Interviewer: The target is a DUF4406 domain-containing protein from Streptomyces: MILVAGPYRSGTGDDPHKLEANVRAMNQTALVLFRAGHLPVTGEALALPLLETAGSTQPGDPLFHEIFHPVAEQLLTRCDAVLRIGGPSEGADQMVARARAQGKCVYTSLTDVPAAR

The starting nanobody is: EVQVVESGGGLVQPGGSLRLSCAASGFSSSNIKMLMAWYRQAPGNQHERVAIIWFDGRTGYRDSVKGRFTISRDNAKNTGYLQMNSLKSEDTAVYYCATELVNEGPGYSVNEYWGQGTQVTVSS

Backbone model:
């Protein structure tokens, strides 16, 4: 299982179009990993629906920190690897640091991830 | 603008051969990596992936075409090929090339592009 980690809010000014573009980039990356025979996950794919259900109204509100960060951390513990994509992101860099501390594989390029089969 | 164009389809008798080409253009190649796949769709059926060539050059095939079809890629020309040998009537379909273009330069992106399709007809 591979966690795709990249910027969500970083560099966006919380512009909805830029947030959507970041999610799309992570999801398209995940789709390529899936076609390569991996099981991809993103923190956003799990956490954003939970945030909506809990009543979060703004990116970065207290619910975002209460739900998103613990979800991302719990996902990481179940992953074999992390793929770091995209530009500057403190959150994505923290996920990479945690992955390294847990002895997980870290990829920094989608094209360097070997096909599972 | 990125374009993907298939060519090489046509009418062939059972046991015959065709070579499909997939030319990708409209992008700067310096930071772009490319994955190519061929899909086909017969009338009344869903799209099915027939062959794929990964970023590292590893290939995958649908079981029904293994040993008969060969996918390859010329990175210098941004062109992929599907060599189809020992064609059967069940291979009759519109064949589509799909590409994944990965830009790992400034403004990271992964985008999928599809051609318009090329008809392959196998009939006696």
């Amino acid at each position: 299982m591979i966690l795709v980690a990249g910027p969500y809010r970083s560099g966006t000014g919380d512009d909805p179009h830029k947030l959507e573009a970041n999610v799309r980039a992570m999801n398209q990356t995940a789709l390529v990993l899936f076609r390569a025979g991996h099981l991809p996950v993103t923190g956003e794919a799990l956490a954003l629906p939970l945030l909506e259900t809990a009543g979060s109204t703004q990116p970065g509100d207290p619910l975002f920190h209460e739900i998103f960060h613990p979800v991302a951390e719990q996902l990481l513990t179940r992953c074999d690897a992390v793929l770091r994509i995209g530009g500057p992101s403190e959150g994505a860099d923290q996920m990479v640091a945690r992955a390294r501390a847990q002895g997980k594989c870290v990829y920094t390029s989608l094209t360097d991830v070997p096909a599972a089969r | 603008e990125v374009q993907v164009v298939e060519s090489g389809g046509g009418l062939v008798q059972p046991g015959g051969s065709l070579r499909l080409s997939c030319a990708a253009s409209g992008f700067s190649s310096s930071n772009i990596k490319m994955l190519m796949a061929w899909y086909r769709q017969a009338p009344g059926n869903q799209h099915e992936r027939v062959a794929i060539i990964w970023f590292d050059g590893r290939t995958g095939y649908r079981d029904s075409v293994k040993g008969r079809f060969t996918i390859s890629r010329d990175n210098a020309k941004n062109t992929g090929y599907l060599q189809m040998n020992s064609l059967k009537s069940e291979d009759t379909a519109v064949y589509y090339c799909a590409t994944e273009l990965v830009n790992e330069g400034p403004g990271y992106s992964v985008n999928e592009y599809w051609g318009q399709g090329t008809q392959v007809t196998v009939s006696s």

Designer: Every structure and outcome here is computed by a prediction model, and none is measured.

Interviewer: Numbering each chain sequentially, what does E100Y in the binder's CDR3 do?

Designer: The modelled interface holds level, so the baseline stays. Tyrosine still rests on target V32, and replaces the salt bridge to target R35 with packing and a hydrogen bond, while binder V102 loses target T111. The charge at 100 seems replaceable.

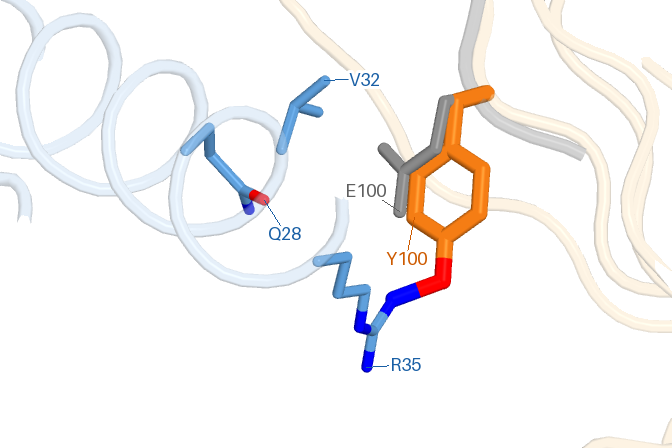
E100Y, with the old side chain gray, the new one orange, and target Q28, V32 and R35 blue. The close-ups each come from a single predicted structure, whose polar contacts are dashed; a bond that most other predictions lack is treated as absent in the text.

Interviewer: And R58Q, in CDR2?

Designer: By the model, binding is about as likely as before, and the change is dropped. Arginine only grazes target A115 and glutamine finds no lasting partner, so little appears to be at stake.

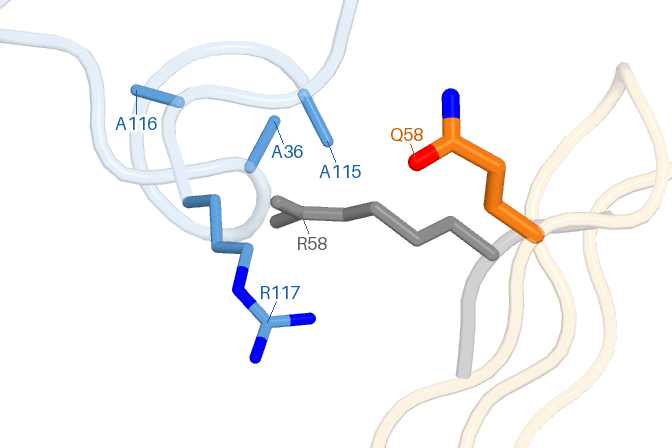
R58Q beside target A36, A115, A116 and R117.

Interviewer: What about G60N/E100I, across CDR2 and CDR3?

Designer: The modelled interface improves, making this the baseline. N60 brushes target A115, where glycine had no stable contact. I100 gives up the salt bridge to target R35 but stays against target V32, and binder V102 again loses target T111. A hydrocarbon side chain may suit that valine better, though neither change can be credited alone.

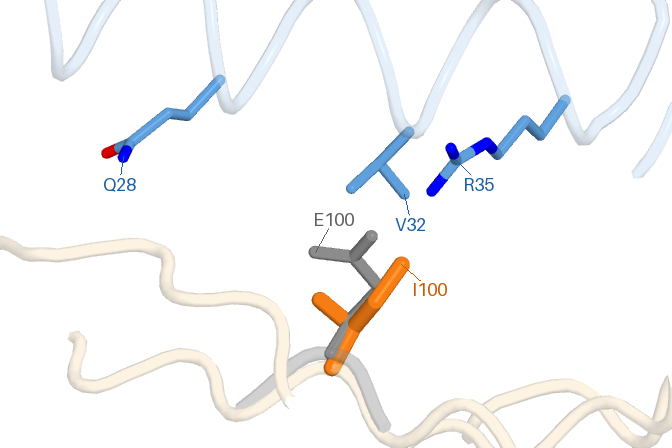
E100I with target Q28, V32 and R35.

Interviewer: How does V102L, also in CDR3, fare?

Designer: This variant is more likely to bind, by the model, and is carried forward. Both side chains lie against target L110. Leucine's extra reach may fit that hydrophobic neighbor more snugly, but the contacts alone don't explain the gain.

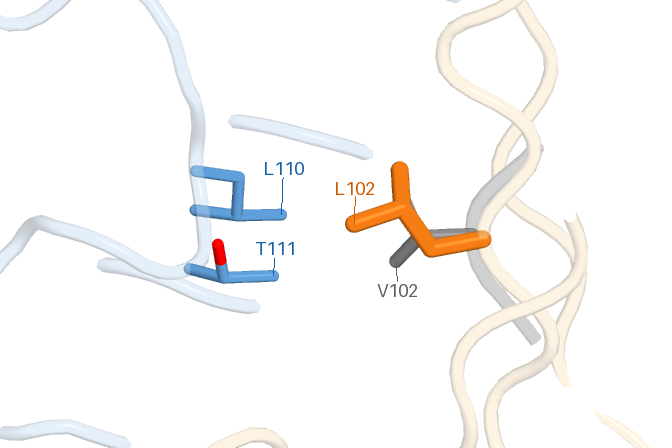
V102L near target L110 and T111.

Interviewer: What happens with N60D/E112Q?

Designer: The modelled interface deteriorates, so neither is kept. In CDR3, the salt bridge from E112 to target R35 becomes a neutral hydrogen bond. N60 sits against target R117 in the baseline, whereas D60 hardly reaches it. Binder R49 also leaves the like charge of R117. Losing the salt bridge is a plausible cause, but the two changes aren't separated.

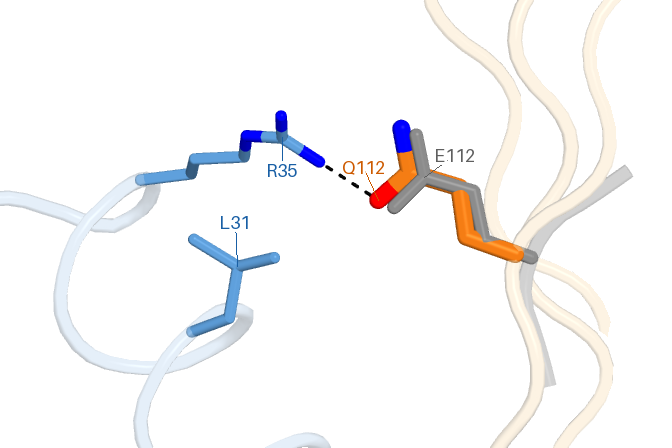
E112Q alongside target L31 and R35.

Interviewer: And V110N in CDR3?

Designer: Binding becomes far less likely, by the model. Binder V110 nestles against target Q28 and T29; with asparagine, the nanobody has no reliable predicted placement. Although those neighbors are polar, their carbon atoms may favor a compact nonpolar partner.

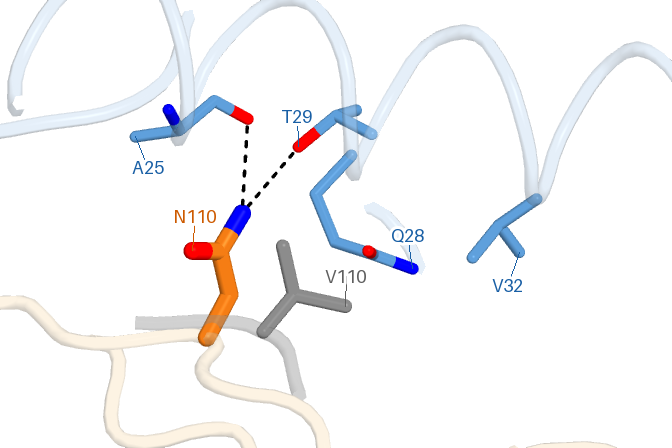
V110N among target A25, Q28, T29 and V32.

Interviewer: What does E104R do in that loop?

Designer: It makes the modelled interface deteriorate. Glutamate lies against target S109 and hydrogen-bonds to both it and the backbone of target L110. Arginine only skims target S109 and T111, and binder L102 loses L110. This spot probably wants a hydrogen-bond acceptor, and arginine's side chain is a donor.

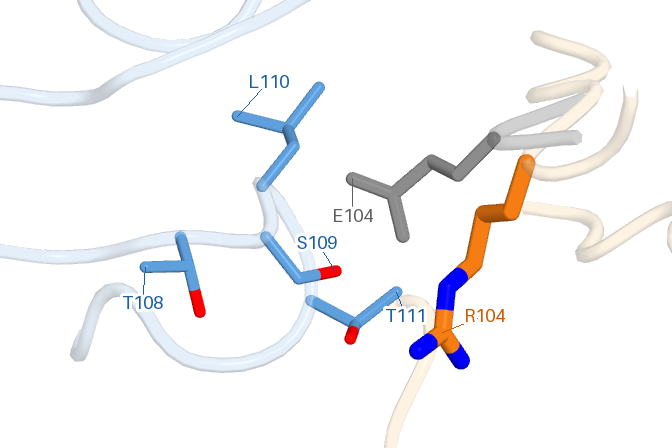
E104R with target T108, S109, L110 and T111.

Interviewer: How about Y108S, further along CDR3?

Designer: The model finds it much less likely to bind. Binder Y108 spreads over target A25, I85 and G86 and hydrogen-bonds to target T29. Serine yields no trustworthy arrangement of the complex. It keeps a hydroxyl, but presumably lacks the ring's reach and packing surface.

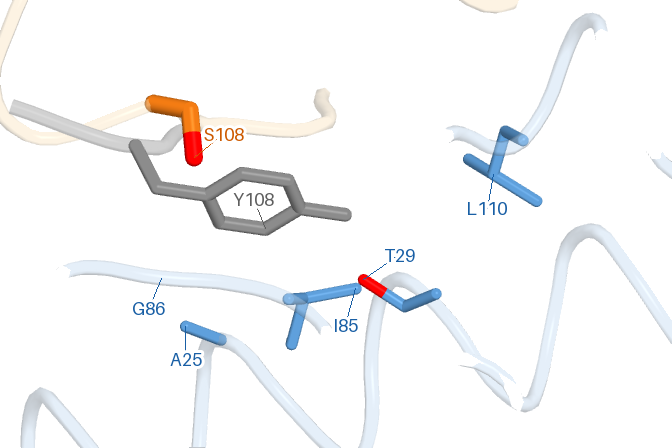
Y108S amid target A25, T29, I85, G86 and L110.

Interviewer: And Y108R?

Designer: That is also far less likely to bind, by the model, which cannot place the binder with confidence. Arginine has length, but likely brings a charge onto the largely nonpolar patch that tyrosine covers.

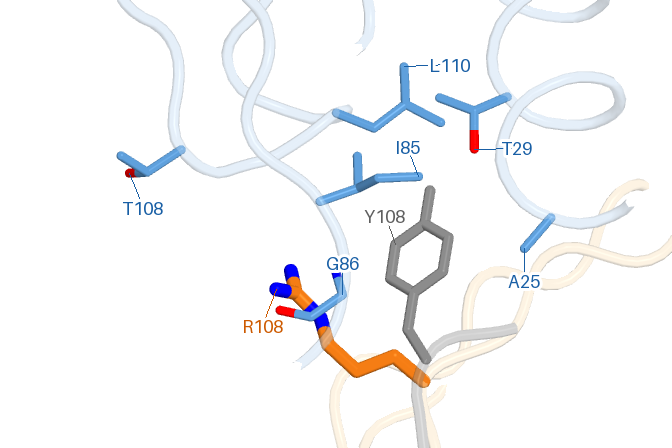
Y108R laid onto the baseline's pose, with target A25, T29, I85, G86, T108 and L110.

Interviewer: What comes of K33A/E104Q, in CDR1 and CDR3?

Designer: The modelled interface deteriorates, and the baseline stands. Alanine loses lysine's contact with target T111. Q104 merely brushes target T108 and S109, without glutamate's hydrogen bonds. Elsewhere, binder M34 gains target L110 and T111, binder W54 swaps target A115 for V32, and binder R49 leaves target R35 and R117. Glutamine can accept hydrogen bonds, so glutamate's charge may matter too, though K33A could share the blame.

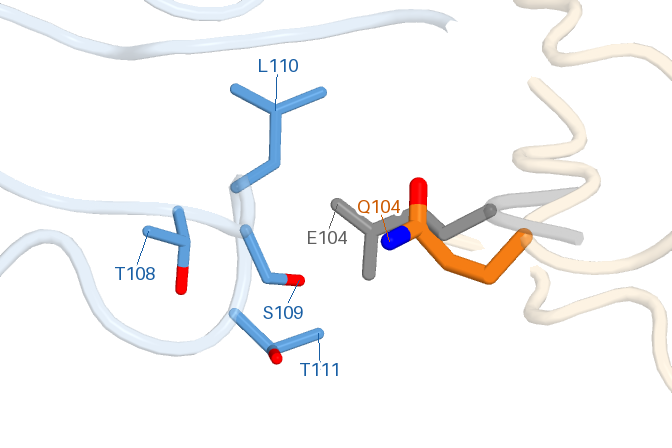
E104Q beside target T108, S109, L110 and T111.

Interviewer: What about L35V in the binder's CDR1?

Designer: The modelled interface improves greatly, and this becomes the baseline. Leucine only grazes target V32, and valine has no persistent target contact. However, binder Y39, in the framework, now hydrogen-bonds to target R35, and binder E112 adds packing against that arginine. The benefit looks indirect: a smaller side chain may let its neighbors settle around R35.

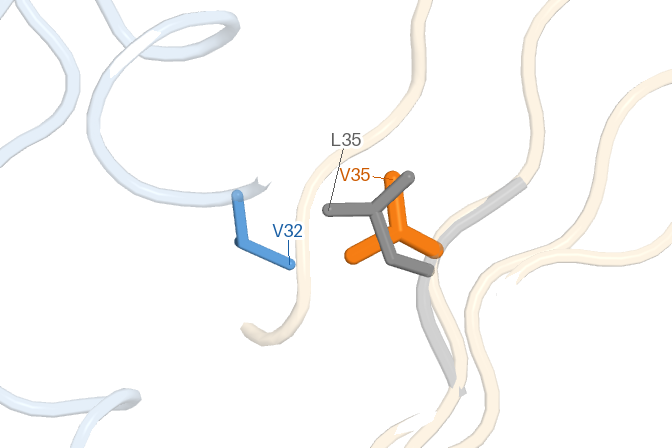
L35V near target V32.

Interviewer: And F55D/V110W, in CDR2 and CDR3?

Designer: By the model, this pair is far less likely to bind. In the baseline, F55 leans on target L110 and T111, and binder V110 on target Q28 and T29; the variant has no dependable pose. Aspartate may put charge against a greasy surface, and tryptophan may be too bulky. Either could be responsible.

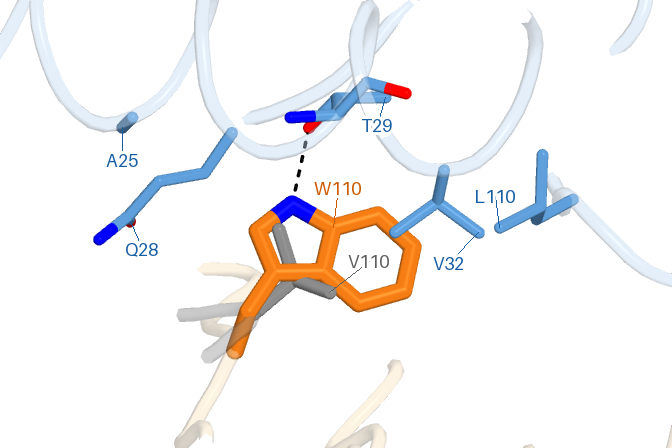
V110W with target A25, Q28, T29, V32 and L110.

Interviewer: What does I100A do?

Designer: The modelled interface deteriorates sharply, even though alanine still touches target V32. The surroundings shift: binder W54 trades target R35 for V32 and a hydrogen bond to the backbone of target V113, binder R58 meets target P114, and binder R49 loses its hydrogen bond to the backbone of target R117. Since glutamate and tyrosine fare alike on the starting design, bulk here may help hold the binder in position.

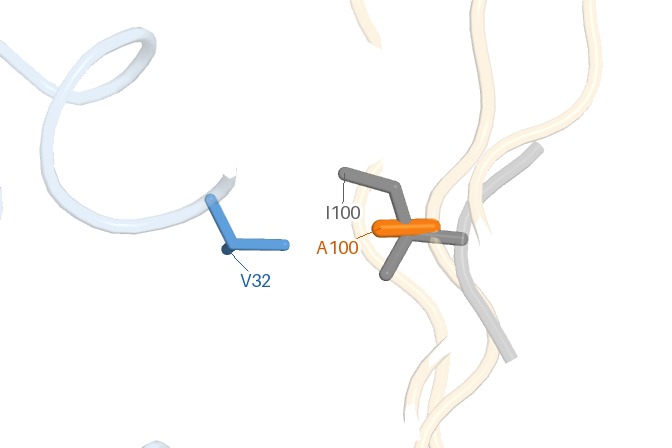
I100A next to target V32.

Interviewer: How does F55Q turn out?

Designer: Binding is much less likely, by the model. Phenylalanine covers target L110 and T111, while glutamine leaves the binder's placement uncertain. This change isolates position 55 and suggests that its hydrophobic ring matters, consistent with the variant carrying aspartate.

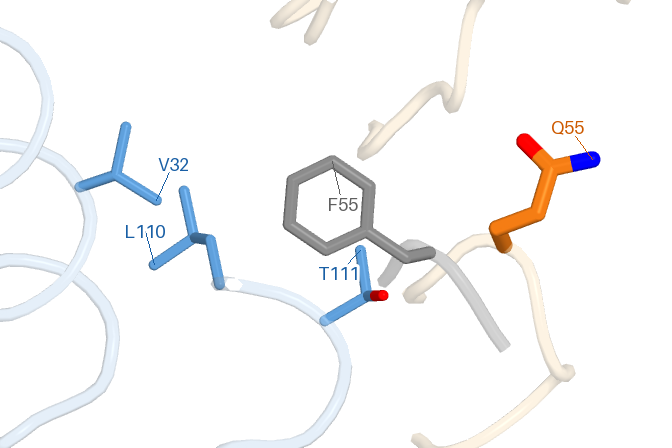
F55Q alongside target V32, L110 and T111.

Interviewer: And Y108W?

Designer: The modelled interface deteriorates badly. Tryptophan still hydrogen-bonds to target T29 and contacts target I85 and G86, but exchanges target A25 for L110. That modest shift doesn't fully explain so large a loss. Taken with serine and arginine, it suggests a site fitted to tyrosine's particular shape.

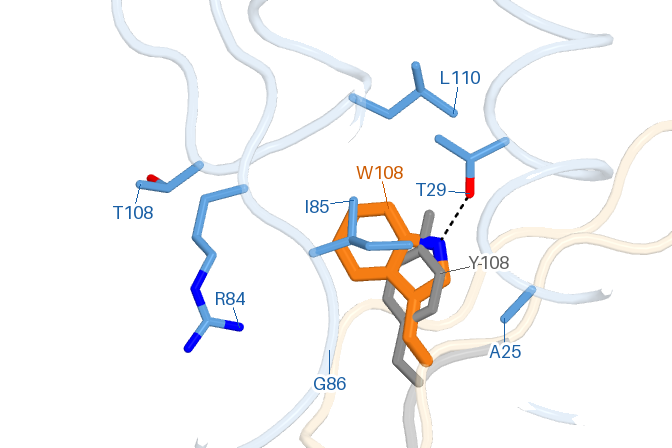
Y108W among target A25, T29, R84, I85, G86, T108 and L110.

Interviewer: Which design comes out best overall?

Designer: The one carrying L35V/G60N/E100I/V102L, which the model finds far more likely to bind than the starting nanobody: EVQVVESGGGLVQPGGSLRLSCAASGFSSSNIKMVMAWYRQAPGNQHERVAIIWFDGRTNYRDSVKGRFTISRDNAKNTGYLQMNSLKSEDTAVYYCATILLNEGPGYSVNEYWGQGTQVTVSS

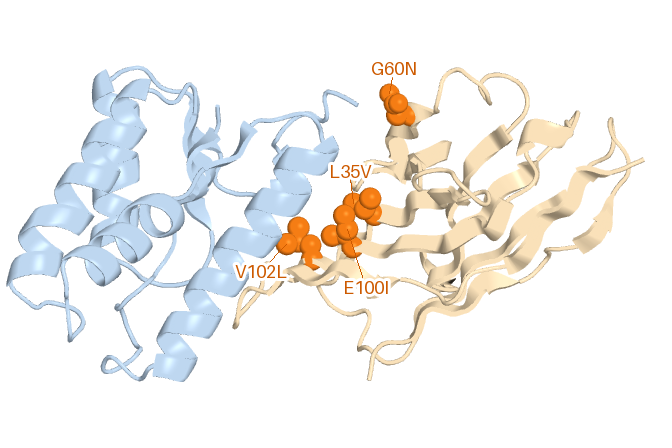
The final complex, with the target pale blue, the binder pale orange, and side chains that differ from the start as orange spheres.

Interviewer: So what does this target want from a binder?

Designer: The predictions favor well-fitted hydrophobic packing: binder F55 on target L110 and T111, L102 on target L110, I100 on target V32, and a compact V110 against target Q28 and T29. They favor tyrosine at binder 108, covering target A25, I85 and G86 while hydrogen-bonding to T29.

Among polar contacts, they favor E104 for target S109 and the L110 backbone and, less certainly, E112 for target R35 and N60 by target R117. Valine is preferred to leucine at binder 35, apparently helping binder Y39 and E112 engage target R35.

They argue against polar replacements at binder 55 and 110, arginine at 104, shrinking 100 to alanine, and serine, arginine or even tryptophan at 108.